The target was a YdhG-like domain-containing protein: MAMPKFESVAEYDAHCSVEGRAALGVIRSLTAQLVKDPEERLSYGIPTLFVGGKRIVHMAAWAEHLALYPVPPSPPDDPGLASNLEPYVKGKGTLYFPYAAGLPTAVLERVLRAHLIRAGQWPA

The starting antibody Fv, numbered sequentially along each chain: VH: QVQLQHSGGGLEQPGGSLRISCAASGFTVSSHAMSWVRQAPGKGLQWVSTIIRLSDFAHYADSVRGRFTVSRDTSKNMVYLQMNSLRVEDTALYYCVKQILFPFFWGQGTLVTVSS VL: DIQMTQSPATLSVSPGETVTLSCRASQSIYNLLAWYRHKAGQAPMILVSGASIRASGAPARFSGSGYGTEFTLTITSLQSEDFAVYYCLQFGRLPWTFGQGTKVEVK

All structures and changes in binding described here were predicted by computation, and none was measured.

## Step 1: heavy L54D/light Y30K

With heavy L54D/light Y30K, the Fv was expected to be a much weaker binder than the starting design, which remained the template. Light Y30 had rested against target E40 and hydrogen-bonded to its backbone, while heavy L54 only grazed target L34, E109 and R113. The variant had no reliable pose, but losing the ring and putting an acid near target E109 may both have hurt.

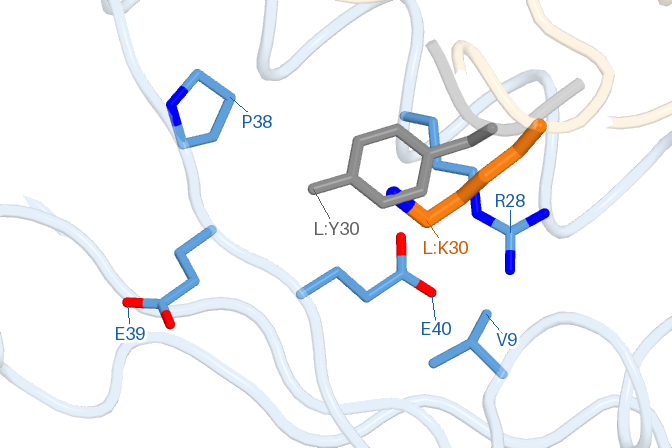
Light Y30K near target R28 and E40, with the old side chain gray, the new one orange and target residues blue. The close-ups each come from a single predicted structure, whose polar contacts are dashed; the discussion ignores those that don't recur across predictions.

## Step 2: light N31R/G92S

Light N31R/G92S was also expected to be a far weaker binder, and it could not be placed with confidence. Light N31 had hydrogen-bonded to target R28, so arginine plausibly replaced an acceptor with a repelling charge. Light G92 had only brushed target A32, leaving the serine's role unclear.

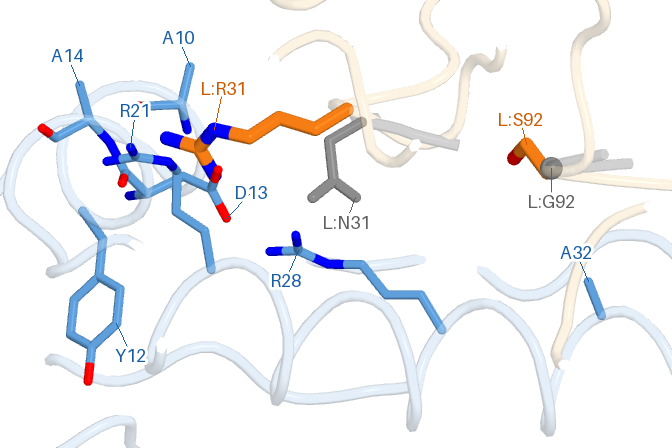
Light N31R/G92S laid onto the template's pose, near target R21, R28 and A32.

## Step 3: heavy I52L/light L32F

A much weaker binder was expected from heavy I52L/light L32F. Light L32 had fitted against target G25, R28 and S29, a shallow helical surface where a rigid ring may sit poorly. Heavy I52 had made only slight contact with target Q33 and L34. No dependable pose emerged to show what either replacement did.

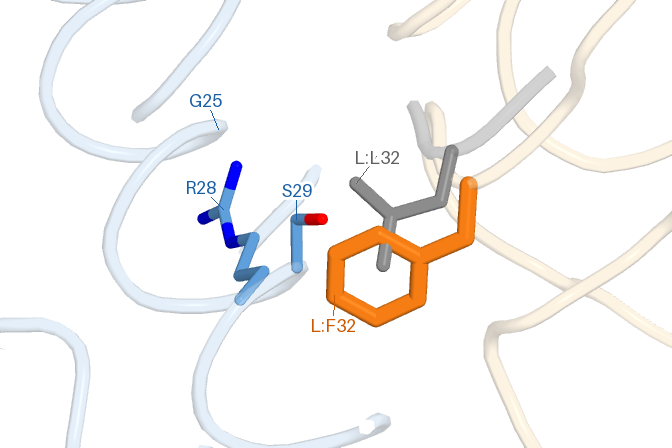
Light L32F beside target G25, R28 and S29.

## Step 4: heavy R53L/light G92K

Heavy R53L/light G92K was expected to be a far weaker binder, with no trustworthy pose. Heavy R53 had lain against target A106 and E109, hydrogen-bonding to the first's backbone and forming a salt bridge with the second. Leucine's side chain could make neither bond, and lysine added length and charge near target A32. This pair alone could not assign the blame.

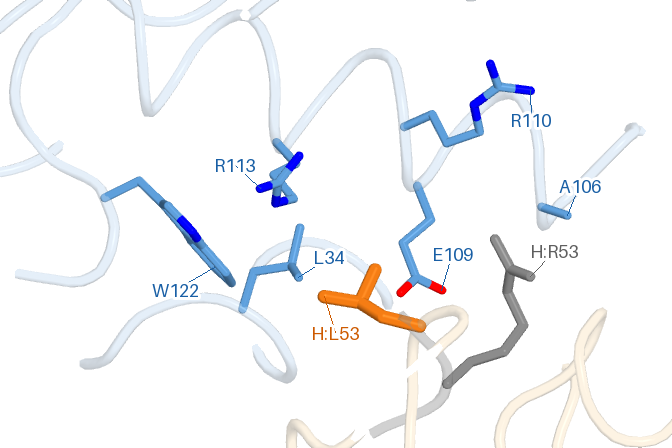
Heavy R53L among target A106, E109 and R110.

## Step 5: heavy R53E/light L32M

The expectation for heavy R53E/light L32M was a much weaker binder. Its placement was uncertain, but glutamate probably turned the attraction to target E109 into repulsion. Flexible methionine may also have covered target G25 and S29 less neatly than leucine.

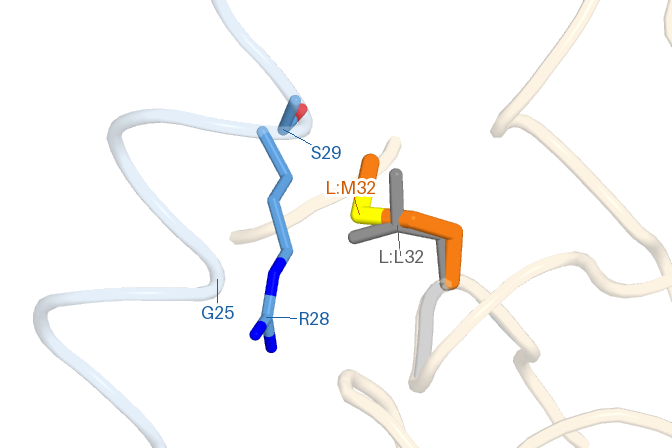
Light L32M overlaid on the template's pose, by target G25, R28 and S29.

## Step 6: light I53W/L94E

Light I53W/L94E was expected to be a weaker binder, and the Fv adopted a different pose. Light I53 had contacted target A22, whereas the tryptophan lay against target S17, V18 and R21. Light position 94 went from skimming target A32 to skimming target T105. The bulky indole may have encouraged the shift, though its effect was not isolated.

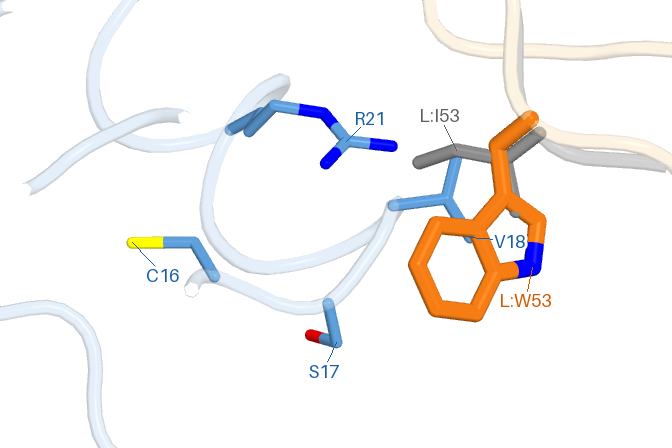
Light I53W near target S17, V18 and R21, with the template laid onto the new pose.

## Step 7: light N31F/L32F

With light N31F/L32F, a far weaker binder was expected. Phenylalanine could not keep light N31's hydrogen bond to target R28, and adjacent rings may have crowded the helix that light L32 had covered. There was no credible pose to check this against.

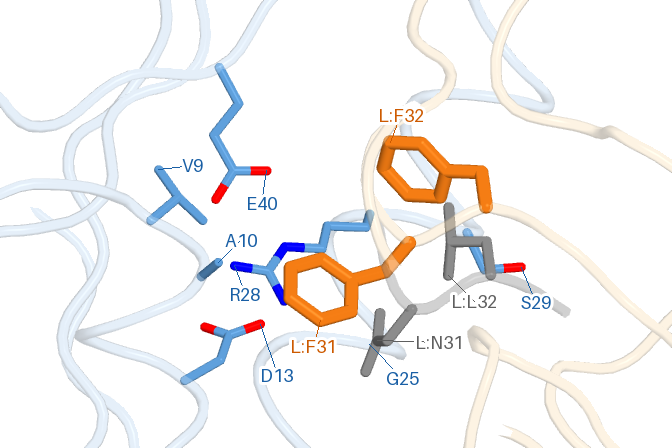
Light N31F/L32F near target D13, G25, R28 and S29.

## Step 8: heavy L54V/light L32H

Heavy L54V/light L32H was expected to be a much weaker binder and gave no reliable complex. Because heavy L54 had hardly engaged the target, suspicion fell more on histidine, a polar ring where leucine had lain against target G25, R28 and S29.

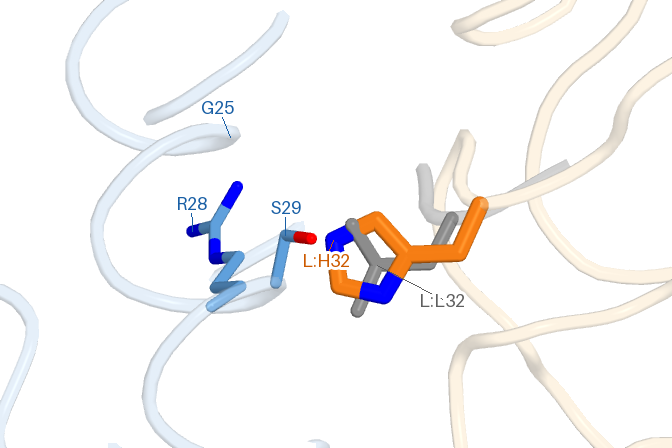
Light L32H facing target G25, R28 and S29.

## Step 9: light Y30F/G92D

A far weaker binder was expected from light Y30F/G92D, whose pose remained unresolved. Removing the tyrosine hydroxyl may have cost the hydrogen bond to the backbone of target E40. The aspartate, meanwhile, could have been repelled by target D37 and E39.

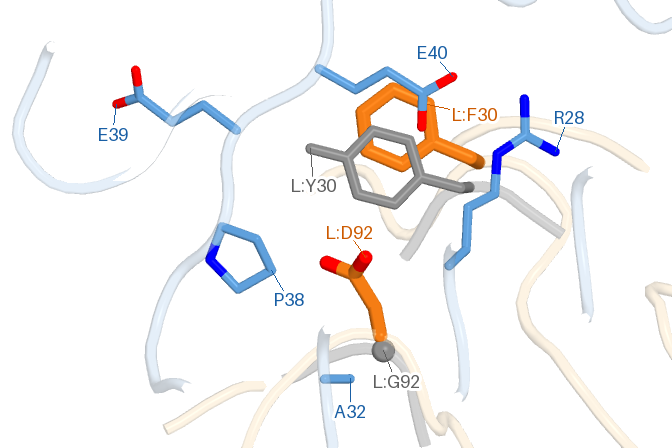
Light Y30F/G92D superposed on the template's pose, near target A32, E39 and E40.

## Step 10: heavy F102W/light N31K

Heavy F102W/light N31K was expected to be a much weaker binder, again without a confident placement. Heavy F102 had sat against target A22 and G25, where tryptophan may have been too large. Lysine, like arginine earlier, put a positive charge at the position that had bonded to target R28.

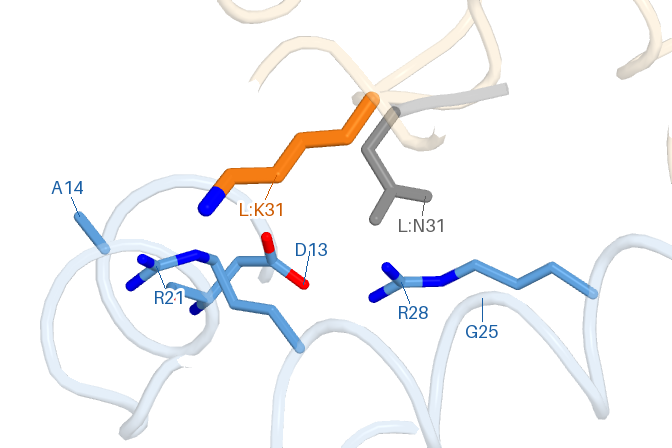
Light N31K laid onto the template's pose, beside target R21, G25 and R28.

## Step 11: light G92D/R93N

For light G92D/R93N, the expectation was a far weaker binder. Light R93 had formed a salt bridge with target D37, and the two changes turned this segment from positive to negative opposite an acidic patch. Charge mismatch was a reasonable inference, although no firm pose supported it.

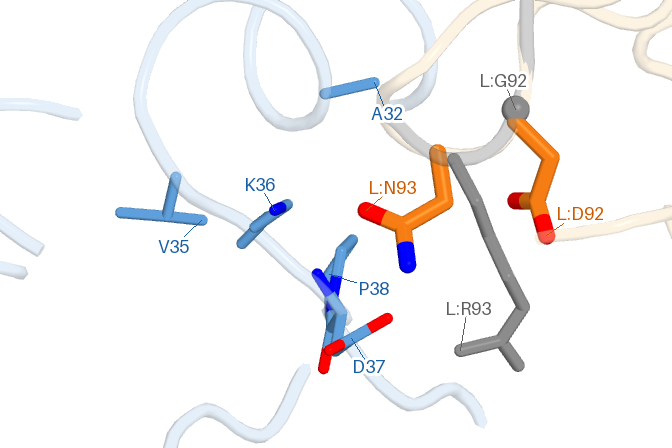
Light G92D/R93N overlaid on the template's pose, near target A32 and D37.

## Step 12: heavy Q99H/light L32F

Heavy Q99H/light L32F was expected to be a much weaker binder and could not be positioned reliably. Heavy Q99 had hydrogen-bonded to target S29 and Q33, which histidine might not reach in the same way. Light L32F had also appeared in steps 3 and 7, making it a recurring suspect.

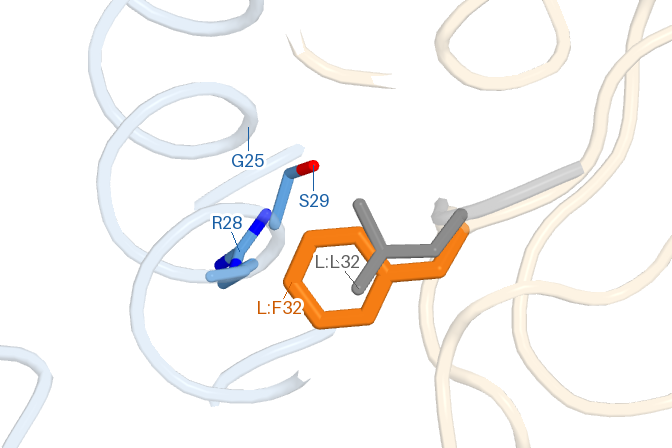
Light L32F superposed on the template's pose, against target G25, R28 and S29.

## Step 13: light G92F/W96M

Light G92F/W96M was expected to be about as strong a binder as the template, which was kept. Like glycine, the phenylalanine only grazed target A32, and neither residue at light position 96 made a lasting contact.

Elsewhere, heavy Q99 lost its hydrogen bonds to target S29 and Q33, and heavy F102 left target A22. Perhaps in compensation, heavy R53 gained a hydrogen bond to target T105 and heavy L101 settled against target S29 and L30. Bulk at light position 92 was evidently tolerable in this pairing.

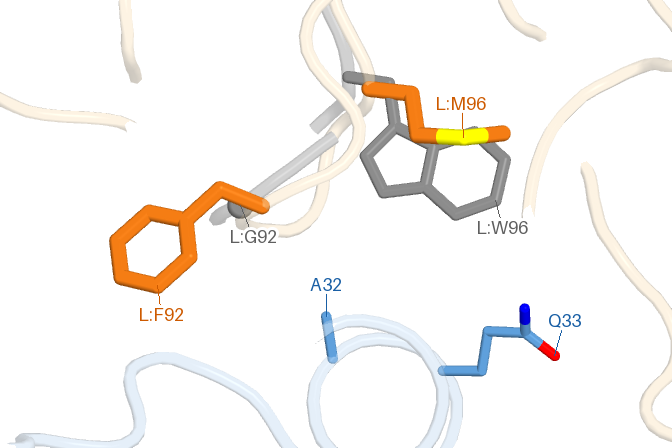
Light G92F/W96M with target A32 and Q33.

## Step 14: heavy R53L/light N31Q

Heavy R53L/light N31Q was expected to be a far stronger binder and became the template. Glutamine, a methylene longer than asparagine, kept the hydrogen bond to target R28 and also reached the backbone of target R21. Heavy L53 gave up arginine's salt bridge and hydrogen bond but stayed against target A106 and E109, bonding to the latter through its own backbone. Heavy L54 gained contact with target R110, while light Y67 left target V9 and hydrogen-bonded to target D13.

Neither change could take sole credit. The salt bridge was dispensable here, however, which cast suspicion on light G92K in step 4.

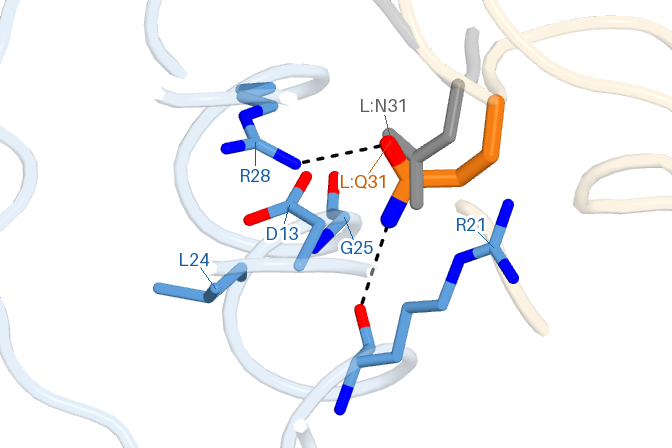
Light N31Q beside target R21 and R28.

## Step 15: heavy I100Y/L101Y

Adding heavy I100Y/L101Y gave what was expected to be a stronger binder, and both changes joined the template. Heavy I100 had only brushed target S29 and T105, whereas tyrosine rested against T105. Heavy L101 had covered target A22, G25 and V26; its replacement covered G25, V26 and S29, with a hydrogen bond from its backbone to S29. Together, the rings probably filled this space more fully.

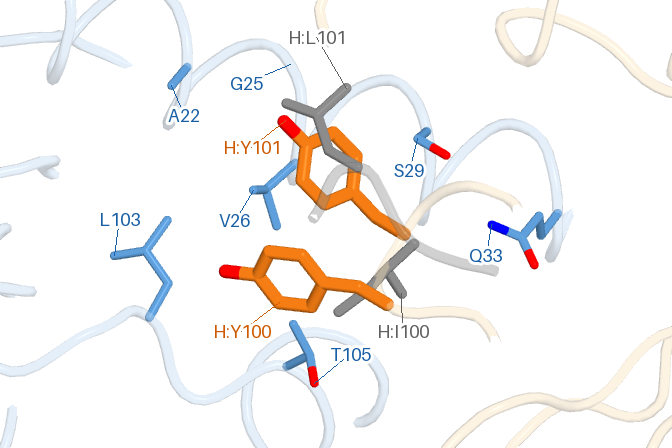
Heavy I100Y/L101Y among target G25, V26, S29 and T105.

## Step 16: light G92R/R93K

Light G92R/R93K was expected to be a weaker binder and was not kept. Light R92 formed a salt bridge with target E39, where glycine had merely grazed target A32. Light K93 paired with target D37 and E39 but lacked R93's hydrogen bond to the backbone of target P38. Heavy L53 also lost its backbone bond to target E109, and heavy F57 left target W122. These losses apparently outweighed the extra salt bridges.

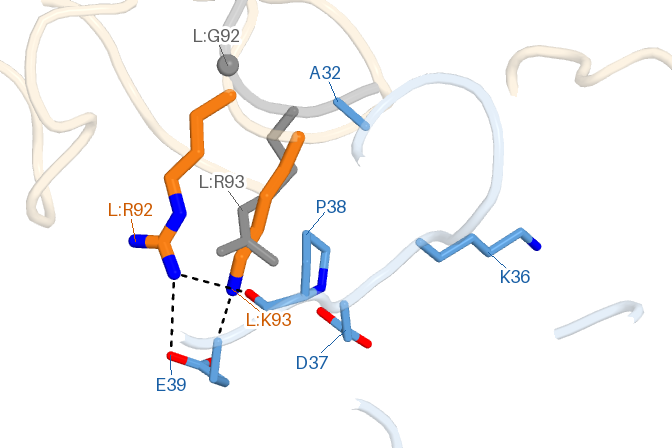
Light G92R/R93K near target D37, P38 and E39.

## What the predictions favored

The best design, expected to be a far stronger binder than the start, carried heavy R53L/I100Y/L101Y and light N31Q: VH: QVQLQHSGGGLEQPGGSLRISCAASGFTVSSHAMSWVRQAPGKGLQWVSTIILLSDFAHYADSVRGRFTVSRDTSKNMVYLQMNSLRVEDTALYYCVKQYYFPFFWGQGTLVTVSS VL: DIQMTQSPATLSVSPGETVTLSCRASQSIYQLLAWYRHKAGQAPMILVSGASIRASGAPARFSGSGYGTEFTLTITSLQSEDFAVYYCLQFGRLPWTFGQGTKVEVK

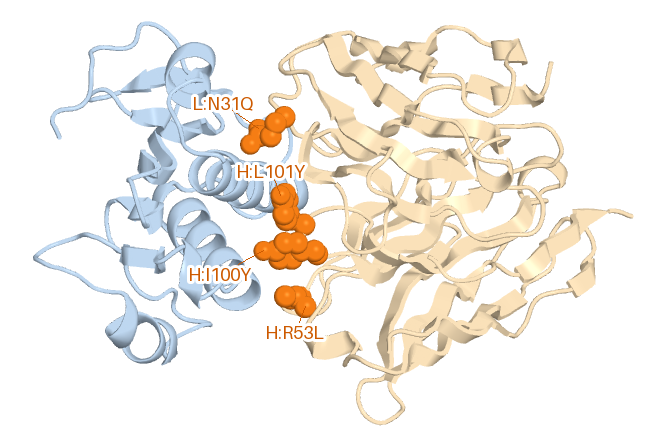
The final complex, with the target pale blue, the binder pale orange and the changed side chains as orange spheres.

The predictions favored close coverage of the target helix from R21 to Q33. That meant glutamines at light 31 and heavy 99 for hydrogen bonding, leucine at light 32, and aromatic rings at heavy 101 and light 91. On the target helix carrying T105 to R113, they favored tyrosine at heavy 100 and leucines at heavy 53 and 54. Around the rim, light Y30, Y67 and R93 met target E40, D13 and D37 respectively, and heavy F57 met target W122.

Every change came paired, so the cautions were tentative. The predictions disfavored positive charge or a ring at light 31, replacing light Y30, L32 or R93, acids at heavy 53 or 54, and either charge at light 92.